Interviewer: The target is bacterial large ribosomal subunit protein uL23: MTRLLQIIKKPLVTERATHLKASLNQYVFRVTLGASKGDIKRAVEELFKVDVSKVHTMHVRGKFRRMGNSQGAHKPDWKKAIVSVKAGQEIKFGEDVS

The starting nanobody, numbered sequentially, is: QVQLQESGGGLVQAGGSLRLSCAASRSTYFFFSMNWYRQPPGMQRELVATIFYDGETNYADSVKGRFTISRDRARNTVYLQMNSLKPEDTGVYYCNANALNTRKAVLYSYWGQGTQVTVSS

Computed backbone of the complex, before any changes:
Amino acid sequence: MTRLLQIIKKPLVTERATHLKASLNQYVFRVTLGASKGDIKRAVEELFKVDVSKVHTMHVRGKFRRMGNSQGAHKPDWKKAIVSVKAGQEIKFGEDVS
Amino acid sequence: QVQLQESGGGLVQAGGSLRLSCAASRSTYFFFSMNWYRQPPGMQRELVATIFYDGETNYADSVKGRFTISRDRARNTVYLQMNSLKPEDTGVYYCNANALNTRKAVLYSYWGQGTQVTVSS
């Protein structure tokens, strides 16, 4: 496995992420905070065997906490990436298994 | 395919400790993250702890400072060290992995069968 594996930390499966996949062929990931758009594009293309047409990133603040917050965990800053995949290609998600 | 097998559950008195293990079957899959969830009696399953591929960890507020998630890459096993256990920690604990089949380029979410943890007062 290559260093590219450390760039993509987690697919996000929120209601909005599901909508982006279905309607726009866009996929949402949590990525390493220091990752560039080029790093992310390369990582997604190598890991998922797709062509990436666009990467949009945003910094997500993680230090916001409140007493009684139901999230419950320490929340460091992280980076969100929205990855557009070439028309006719997709990142495949298998069904959940137990 | 990946199978996850939890172990280490049981009955323990409040204030005690348990260590859960989750062994993943040998595979060529890449694991983005490994998670522990728990389902208290009569309640919905809730996330307890996460370990990412790079080693970063996150915890639910209710277990922070008491539980520690760790990983042995050589054994393909993730652990949950549970200290200072409380009756509200009672439930079925599930291991979960987000894994990529690198040959097919398909992303899966795998679940174990669960292990019971009971904390008596």
């Amino acid at each position: 496995m290559t260093r590219l594996l450390q760039i993509i930390k987690k697919p996000l499966v929120t209601e909005r992420a599901t909508h982006l996949k279905a309607s726009l062929n866009q996929y949402v990931f949590r990525v390493t905070l220091g990752a560039s758009k080029g790093d992310i594009k390369r990582a997604v293309e190598e890991l998922f065997k797709v062509d990436v047409s666009k990467v949009h990133t945003m910094h997500v603040r993680g230090k916001f906490r409140r007493m009684g917050n139901s999230q419950g965990a320490h929340k460091p800053d992280w980076k969100k990436a929205i990855v557009s995949v070439k028309a006719g290609q997709e990142i495949k998600f298998g069904e959940d298994v137990s | 395919q990946v199978q996850l097998q939890e172990s280490g559950g049981g009955l323990v008195q409040a204030g005690g400790s348990l260590r859960l293990s989750c062994a993943a079957s040998r595979s060529t899959y890449f694991f983005f993250s490994m998670n522990w969830y728990r389902q208290p009696p009569g309640m919905q399953r809730e996330l307890v702890a996460t370990i990412f591929y790079d080693g970063e960890t996150n915890y639910a507020d209710s277990v922070k400072g008491r539980f520690t998630i760790s990983r042995d890459r050589a054994r393909n096993t993730v652990y949950l060290q549970m200290n200072s256990l409380k009756p509200e920690d009672t439930g079925v604990y599930y291991c979960n992995a987000n894994a990529l089949n690198t040959r097919k380029a398909v992303l899966y979410s795998y679940w174990g069968q669960g292990t019971q943890v009971t904390v008596s007062s």

Designer: All the structures and binding outcomes here are computed, not measured.

Interviewer: In the binder's CDR3, Val106 rests against target Lys92 and Phe93. What is the verdict on Val106 to Thr?

Designer: Predicted to be neutral, so the starting design remains the incumbent, our best so far. Threonine keeps both contacts, probably because its branched shape resembles valine's.

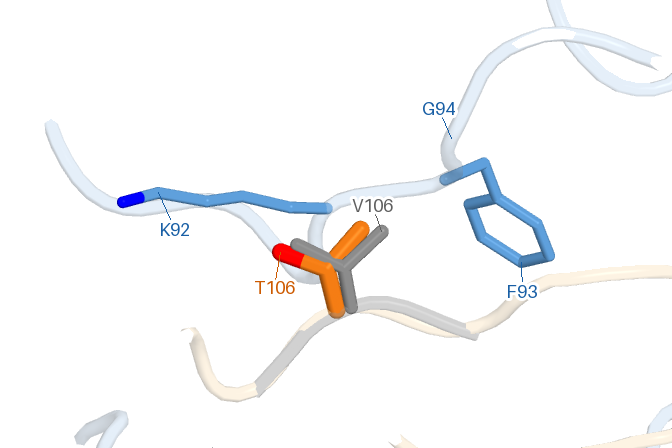
Val106 to Thr beside target Lys92, Phe93 and Gly94, with the old side chain gray, the new one orange and target residues blue. In every panel, a dashed line is a polar contact in that particular model; the discussion ignores those that don't recur across predictions.

Interviewer: Binder Tyr59, in CDR2, has no consistent target contact. Leu107, in CDR3, lies against target Pro11 and Phe93 and forms backbone hydrogen bonds with Lys92 and Gly94. Should Tyr59 to Trp with Leu107 to Ile go into affinity maturation?

Designer: No, the pair is predicted to undermine binding. No reliable pose emerges, so contacts cannot tell us which substitution is responsible.

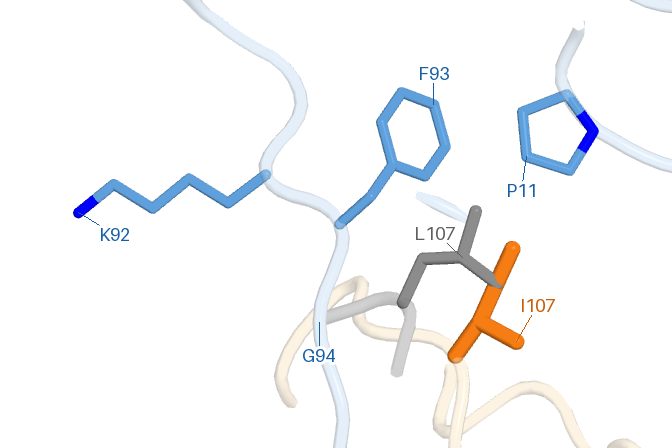
Leu107 to Ile beside target Pro11, Lys92, Phe93 and Gly94.

Interviewer: Binder Asp54, in CDR2, forms a salt bridge with target Lys9, while Ala105, in CDR3, meets target Phe48 and Lys49. Is Asp54 to Glu with Ala105 to Asp worth synthesizing for tighter binding?

Designer: No, it is expected to bind worse, and its placement is uncertain. The longer glutamate might disturb the salt bridge, or aspartate's charge might sit poorly beside target Phe48.

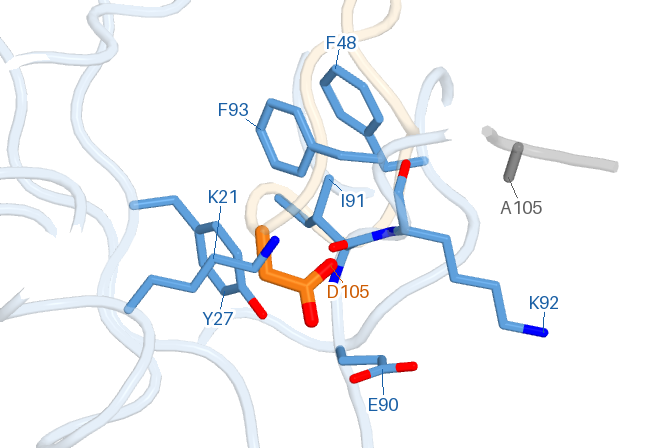
Ala105 to Asp, overlaid on the earlier design's pose, near target Phe48, Glu90, Lys92 and Phe93.

Interviewer: Binder Phe32, in CDR1, contacts target Ile8, Lys9, Leu47 and Phe48. Does Phe32 to Met, with Asp54 to Gln at that salt bridge, retain, exceed or fall short of the incumbent's binding?

Designer: It falls short in the prediction, without a dependable pose. Glutamine lacks the charge that pairs with target Lys9, a plausible cost, though methionine may contribute too.

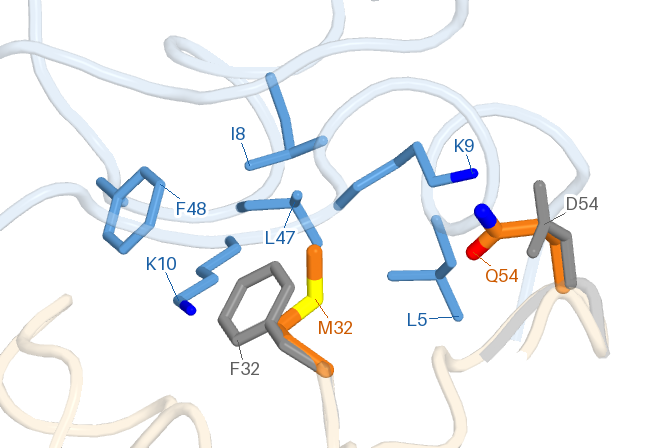
Phe32 to Met and Asp54 to Gln, overlaid on the earlier design's pose, near target Ile8, Lys9, Leu47 and Phe48.

Interviewer: Does Leu107 to Ile alone, beside target Pro11 and Phe93, bring stronger binding?

Designer: No, predicted binding weakens, and the binder's position is unresolved. Isoleucine is just as large but branches nearer the backbone, which suggests that shape matters here as well as hydrophobicity.

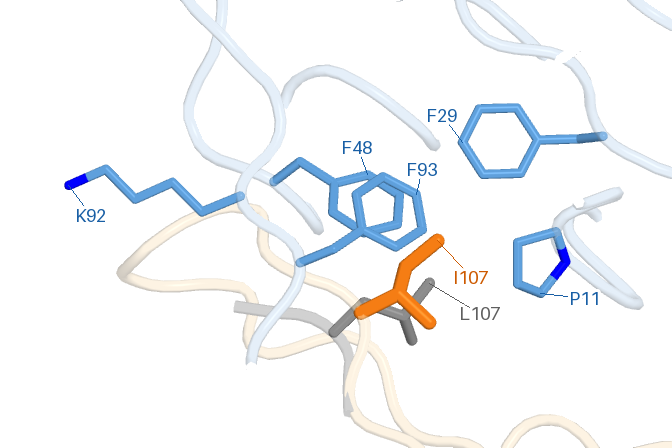
Leu107 to Ile, overlaid on the earlier design's pose, among target Pro11, Phe29, Phe48 and Phe93.

Interviewer: Binder Phe52, in CDR2, lies against target Lys9, Lys10 and Arg30. Your verdict on Phe52 to Met?

Designer: Detrimental, as modelled, with no trustworthy pose. An aromatic face can lie along lysine and arginine side chains and attract their positive charges, and flexible methionine may be a poor replacement.

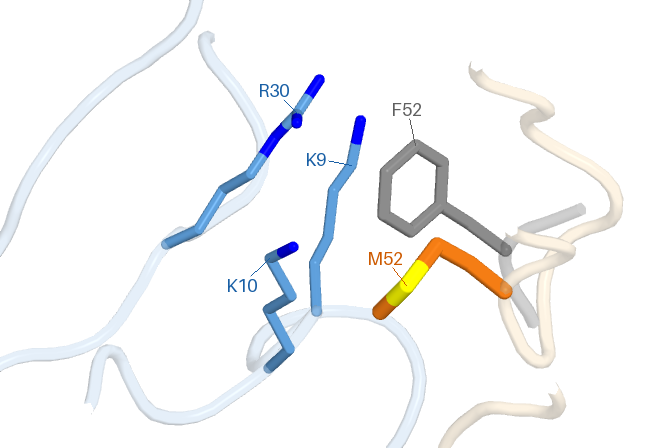
Phe52 to Met beside target Lys9, Lys10 and Arg30.

Interviewer: Binder Ser109, in CDR3, shares a backbone hydrogen bond with target Val97. Does Ser109 to Asn belong in the maturation round?

Designer: Yes, it is predicted to boost binding, and this design becomes the incumbent. Asn109 only brushes target Asp96 and Val97, but binder Leu107 gains contact with target Phe48. The benefit may come from the loop settling differently, since asparagine's own contacts don't explain it.

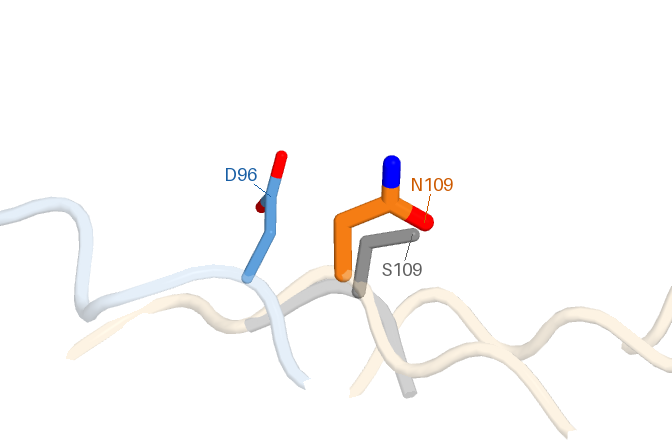
Ser109 to Asn beside target Asp96.

Interviewer: Back at the ring facing target Lys9, Lys10 and Arg30, is Phe52 to Trp worth making for tighter binding?

Designer: No, it is expected to bind far worse, and it cannot be placed reliably. Aromaticity alone seems insufficient. Given the methionine result, the site may need both the size and the flatness of phenylalanine.

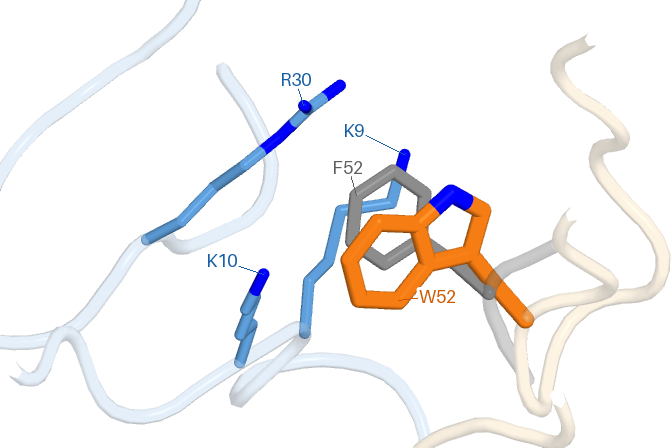
Phe52 to Trp beside target Lys9, Lys10 and Arg30.

Interviewer: Binder Thr50, in CDR2, makes no lasting target contact. How does Thr50 to Arg compare with the incumbent?

Designer: Its computed binding falls short. Arginine brings a positive charge close to target Lys10. That repulsion probably outweighs the hydrogen bonds binder Asn109 gains with target Asp96 and Val97.

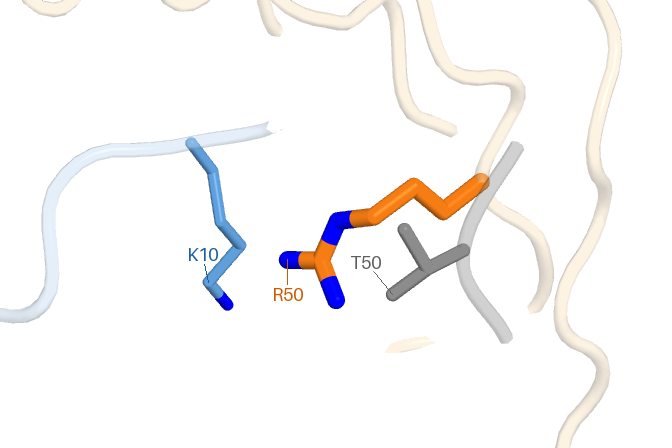
Thr50 to Arg beside target Lys10.

Interviewer: Binder Tyr110, in CDR3, leans on target Val97. Does Tyr110 to Phe strengthen binding?

Designer: No, predicted binding roughly matches the incumbent's, so tyrosine stays. The ring still meets target Val97, and binder Phe32 picks up target Pro11. The hydroxyl appears dispensable.

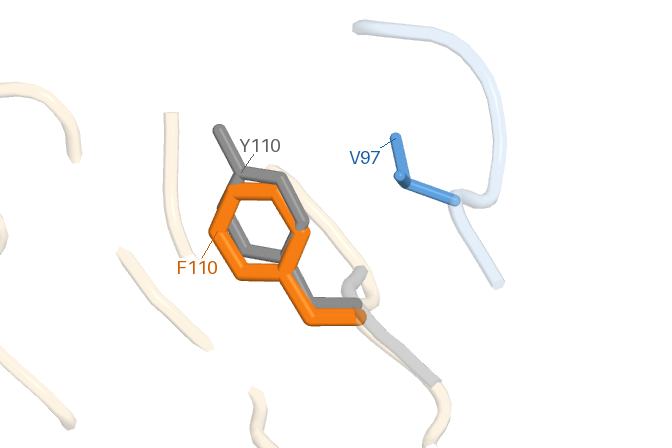
Tyr110 to Phe beside target Val97.

Interviewer: Binder Phe52 faces the basic patch, and Leu107 now touches target Pro11, Phe48 and Phe93. What is the verdict on Phe52 to Gly with Leu107 to Glu?

Designer: Strongly detrimental in the prediction, with no credible pose. Glycine removes the ring, while glutamate introduces charge among nonpolar groups. Either could account for the loss.

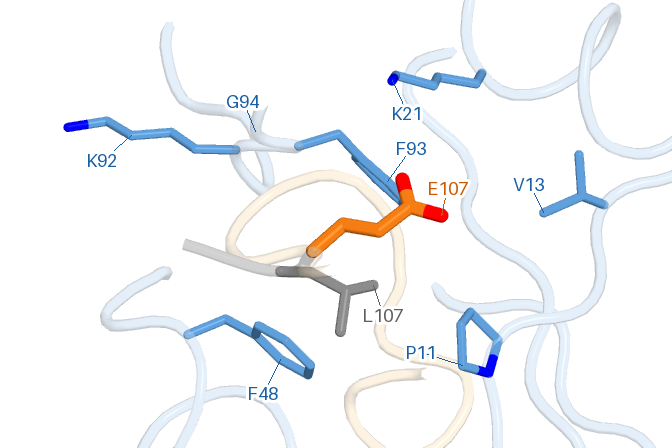
Leu107 to Glu, overlaid on the earlier design's pose, among target Pro11, Val13, Phe48 and Phe93.

Interviewer: In the binder's CDR3, Asn98 grazes target Lys10 and Pro11, and Leu100 sits against target Leu47 and Phe48. Should Asn98 to Ser with Leu100 to Arg go forward into maturation?

Designer: No, modelled binding drops sharply, and the arrangement is uncertain. Arginine may suit that hydrophobic surface badly, but its effect cannot be separated from serine's.

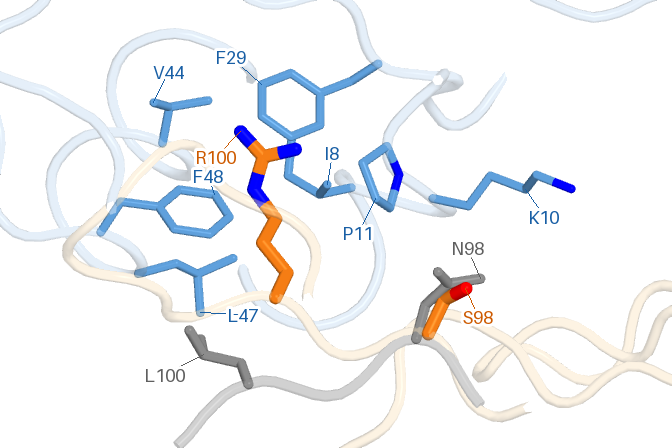
Leu100 to Arg and Asn98 to Ser, overlaid on the earlier design's pose, near target Lys10, Pro11, Leu47 and Phe48.

Interviewer: Binder Phe32 spans target Ile8, Lys9, Leu47 and Phe48. Is Phe32 to Leu worth synthesizing if I want tighter binding?

Designer: Yes, it is predicted to bind far better, and it joins Asn109 in the new incumbent. Leucine makes only light contact with target Leu5, Ile8 and Lys9, while binder Asp54 gains contact with target Gln6. A smaller side chain may relieve crowding, although the contacts alone don't explain so large a gain.

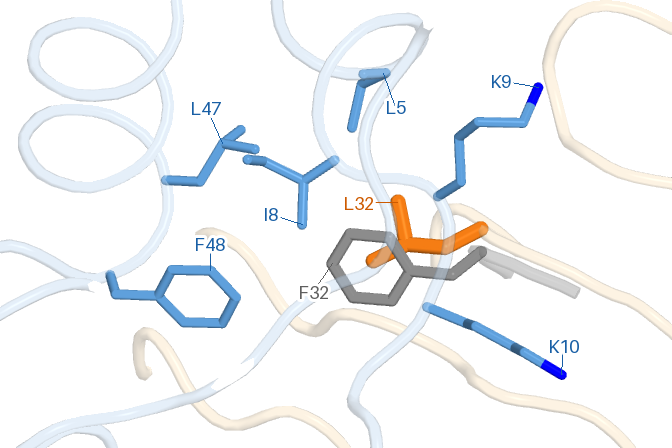
Phe32 to Leu among target Leu5, Ile8, Lys9, Leu47 and Phe48.

Interviewer: Binder Ala105 nestles against target Phe48 and Lys49. Does Ala105 to Gly match, beat or trail the incumbent?

Designer: It trails in predicted binding. Glycine merely skims target Leu47, Phe48, Lys49 and Lys92. Losing the methyl group probably sacrifices packing and may loosen the loop.

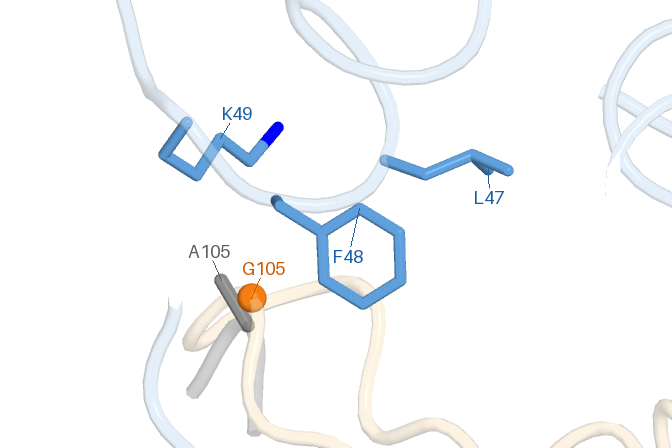
Ala105 to Gly beside target Leu47, Phe48 and Lys49.

Interviewer: Binder Phe30, in CDR1, touches target Leu5, and Val106 touches target Lys92 and Phe93. Does Phe30 to Tyr with Val106 to Leu produce stronger binding?

Designer: No, computed binding weakens greatly. Tyrosine still reaches target Leu5, while leucine keeps target Lys92 but loses Phe93. Since threonine is tolerated, position 106 may prefer a compact side chain branched near the backbone, though tyrosine's added hydroxyl could also carry a cost.

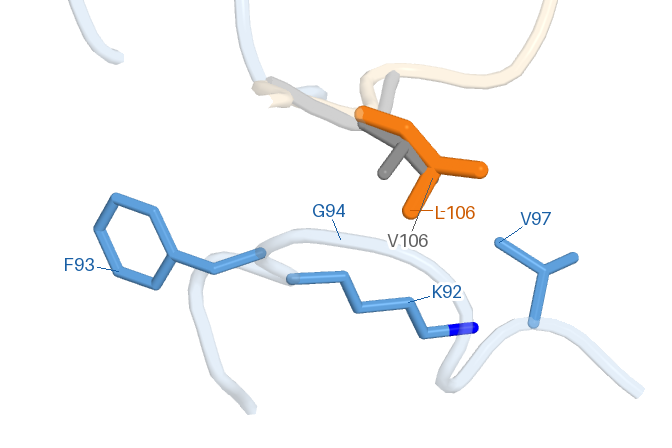
Val106 to Leu near target Lys92, Phe93, Gly94 and Val97.

Interviewer: Binder Tyr53, in CDR2, contacts target Leu5 and Gln6, and Leu100 contacts target Leu47 and Phe48. Your verdict on Tyr53 to Val with Leu100 to Val?

Designer: Predicted to be beneficial, so both enter the incumbent. Val53 keeps target Gln6, and Val100 keeps target Phe48. Binder Phe30 now reaches target Leu47, and Leu32 settles against target Ile8 and Lys9. Meanwhile, binder Asp54 and Tyr110 lose contact with target Gln6 and Asp96, respectively. Smaller side chains may let CDR1 sit closer, but neither substitution can be credited alone.

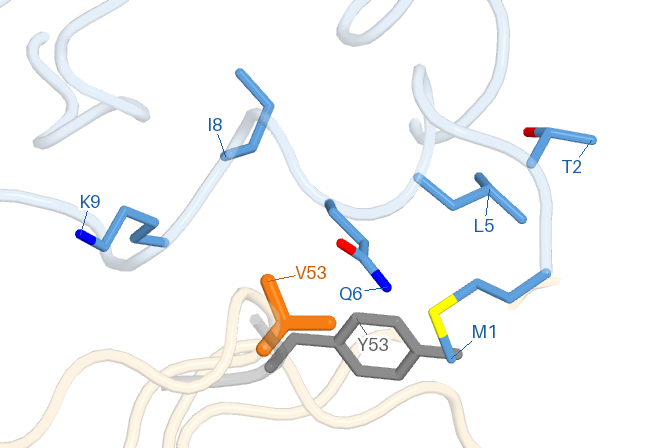
Tyr53 to Val near target Leu5, Gln6, Ile8 and Lys9.

Interviewer: Which design is best overall?

Designer: The one combining Phe32 to Leu, Tyr53 to Val, Leu100 to Val and Ser109 to Asn. Its interface is confidently modelled, and it is predicted to bind far better than the starting nanobody.

Its sequence is: QVQLQESGGGLVQAGGSLRLSCAASRSTYFFLSMNWYRQPPGMQRELVATIFVDGETNYADSVKGRFTISRDRARNTVYLQMNSLKPEDTGVYYCNANAVNTRKAVLYNYWGQGTQVTVSS

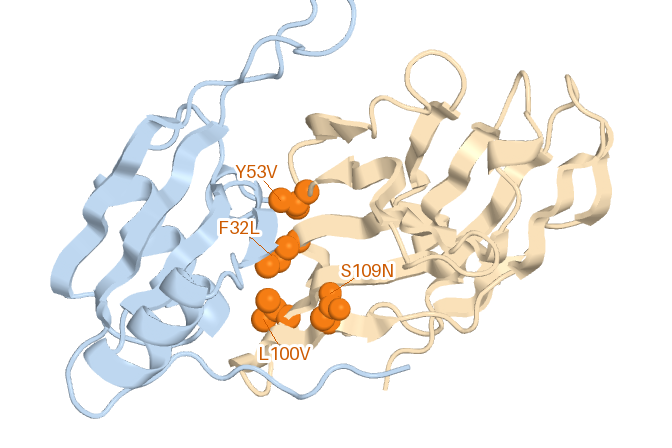
The whole final complex, with the target pale blue, the binder pale orange and side chains that differ from the start as orange spheres.

Interviewer: What does this target want from a binder?

Designer: The predictions favor closely fitted, mostly nonpolar CDR3 side chains against target Pro11, Phe48 and Phe93. That means leucine at binder position 107, alanine at 105, and valine or threonine at 106. Backbone hydrogen bonds also secure this stretch, linking binder Leu107 to target Lys92 and Gly94, and binder Asn109 and Trp111 to target Val97. Asparagine is preferred to serine at 109, and either tyrosine or phenylalanine serves at 110.

At the target's basic patch, they favor binder Phe52 against Lys9, Lys10 and Arg30, with acidic neighbors: Asp54 pairs with target Lys9, and Glu56 with target Lys9 and Arg30. Elsewhere, more modest bulk fares better, with leucine at 32 and valines together at 53 and 100, while binder Phe30 covers target Met1, Leu5 and Leu47.

They argue against replacing binder Phe52 or Leu107, even with similar residues, trimming Ala105 to glycine, or placing positive charge near target Lys10. Charges facing the hydrophobic surface around target Phe48 also look unfavorable, though that evidence comes only from paired substitutions.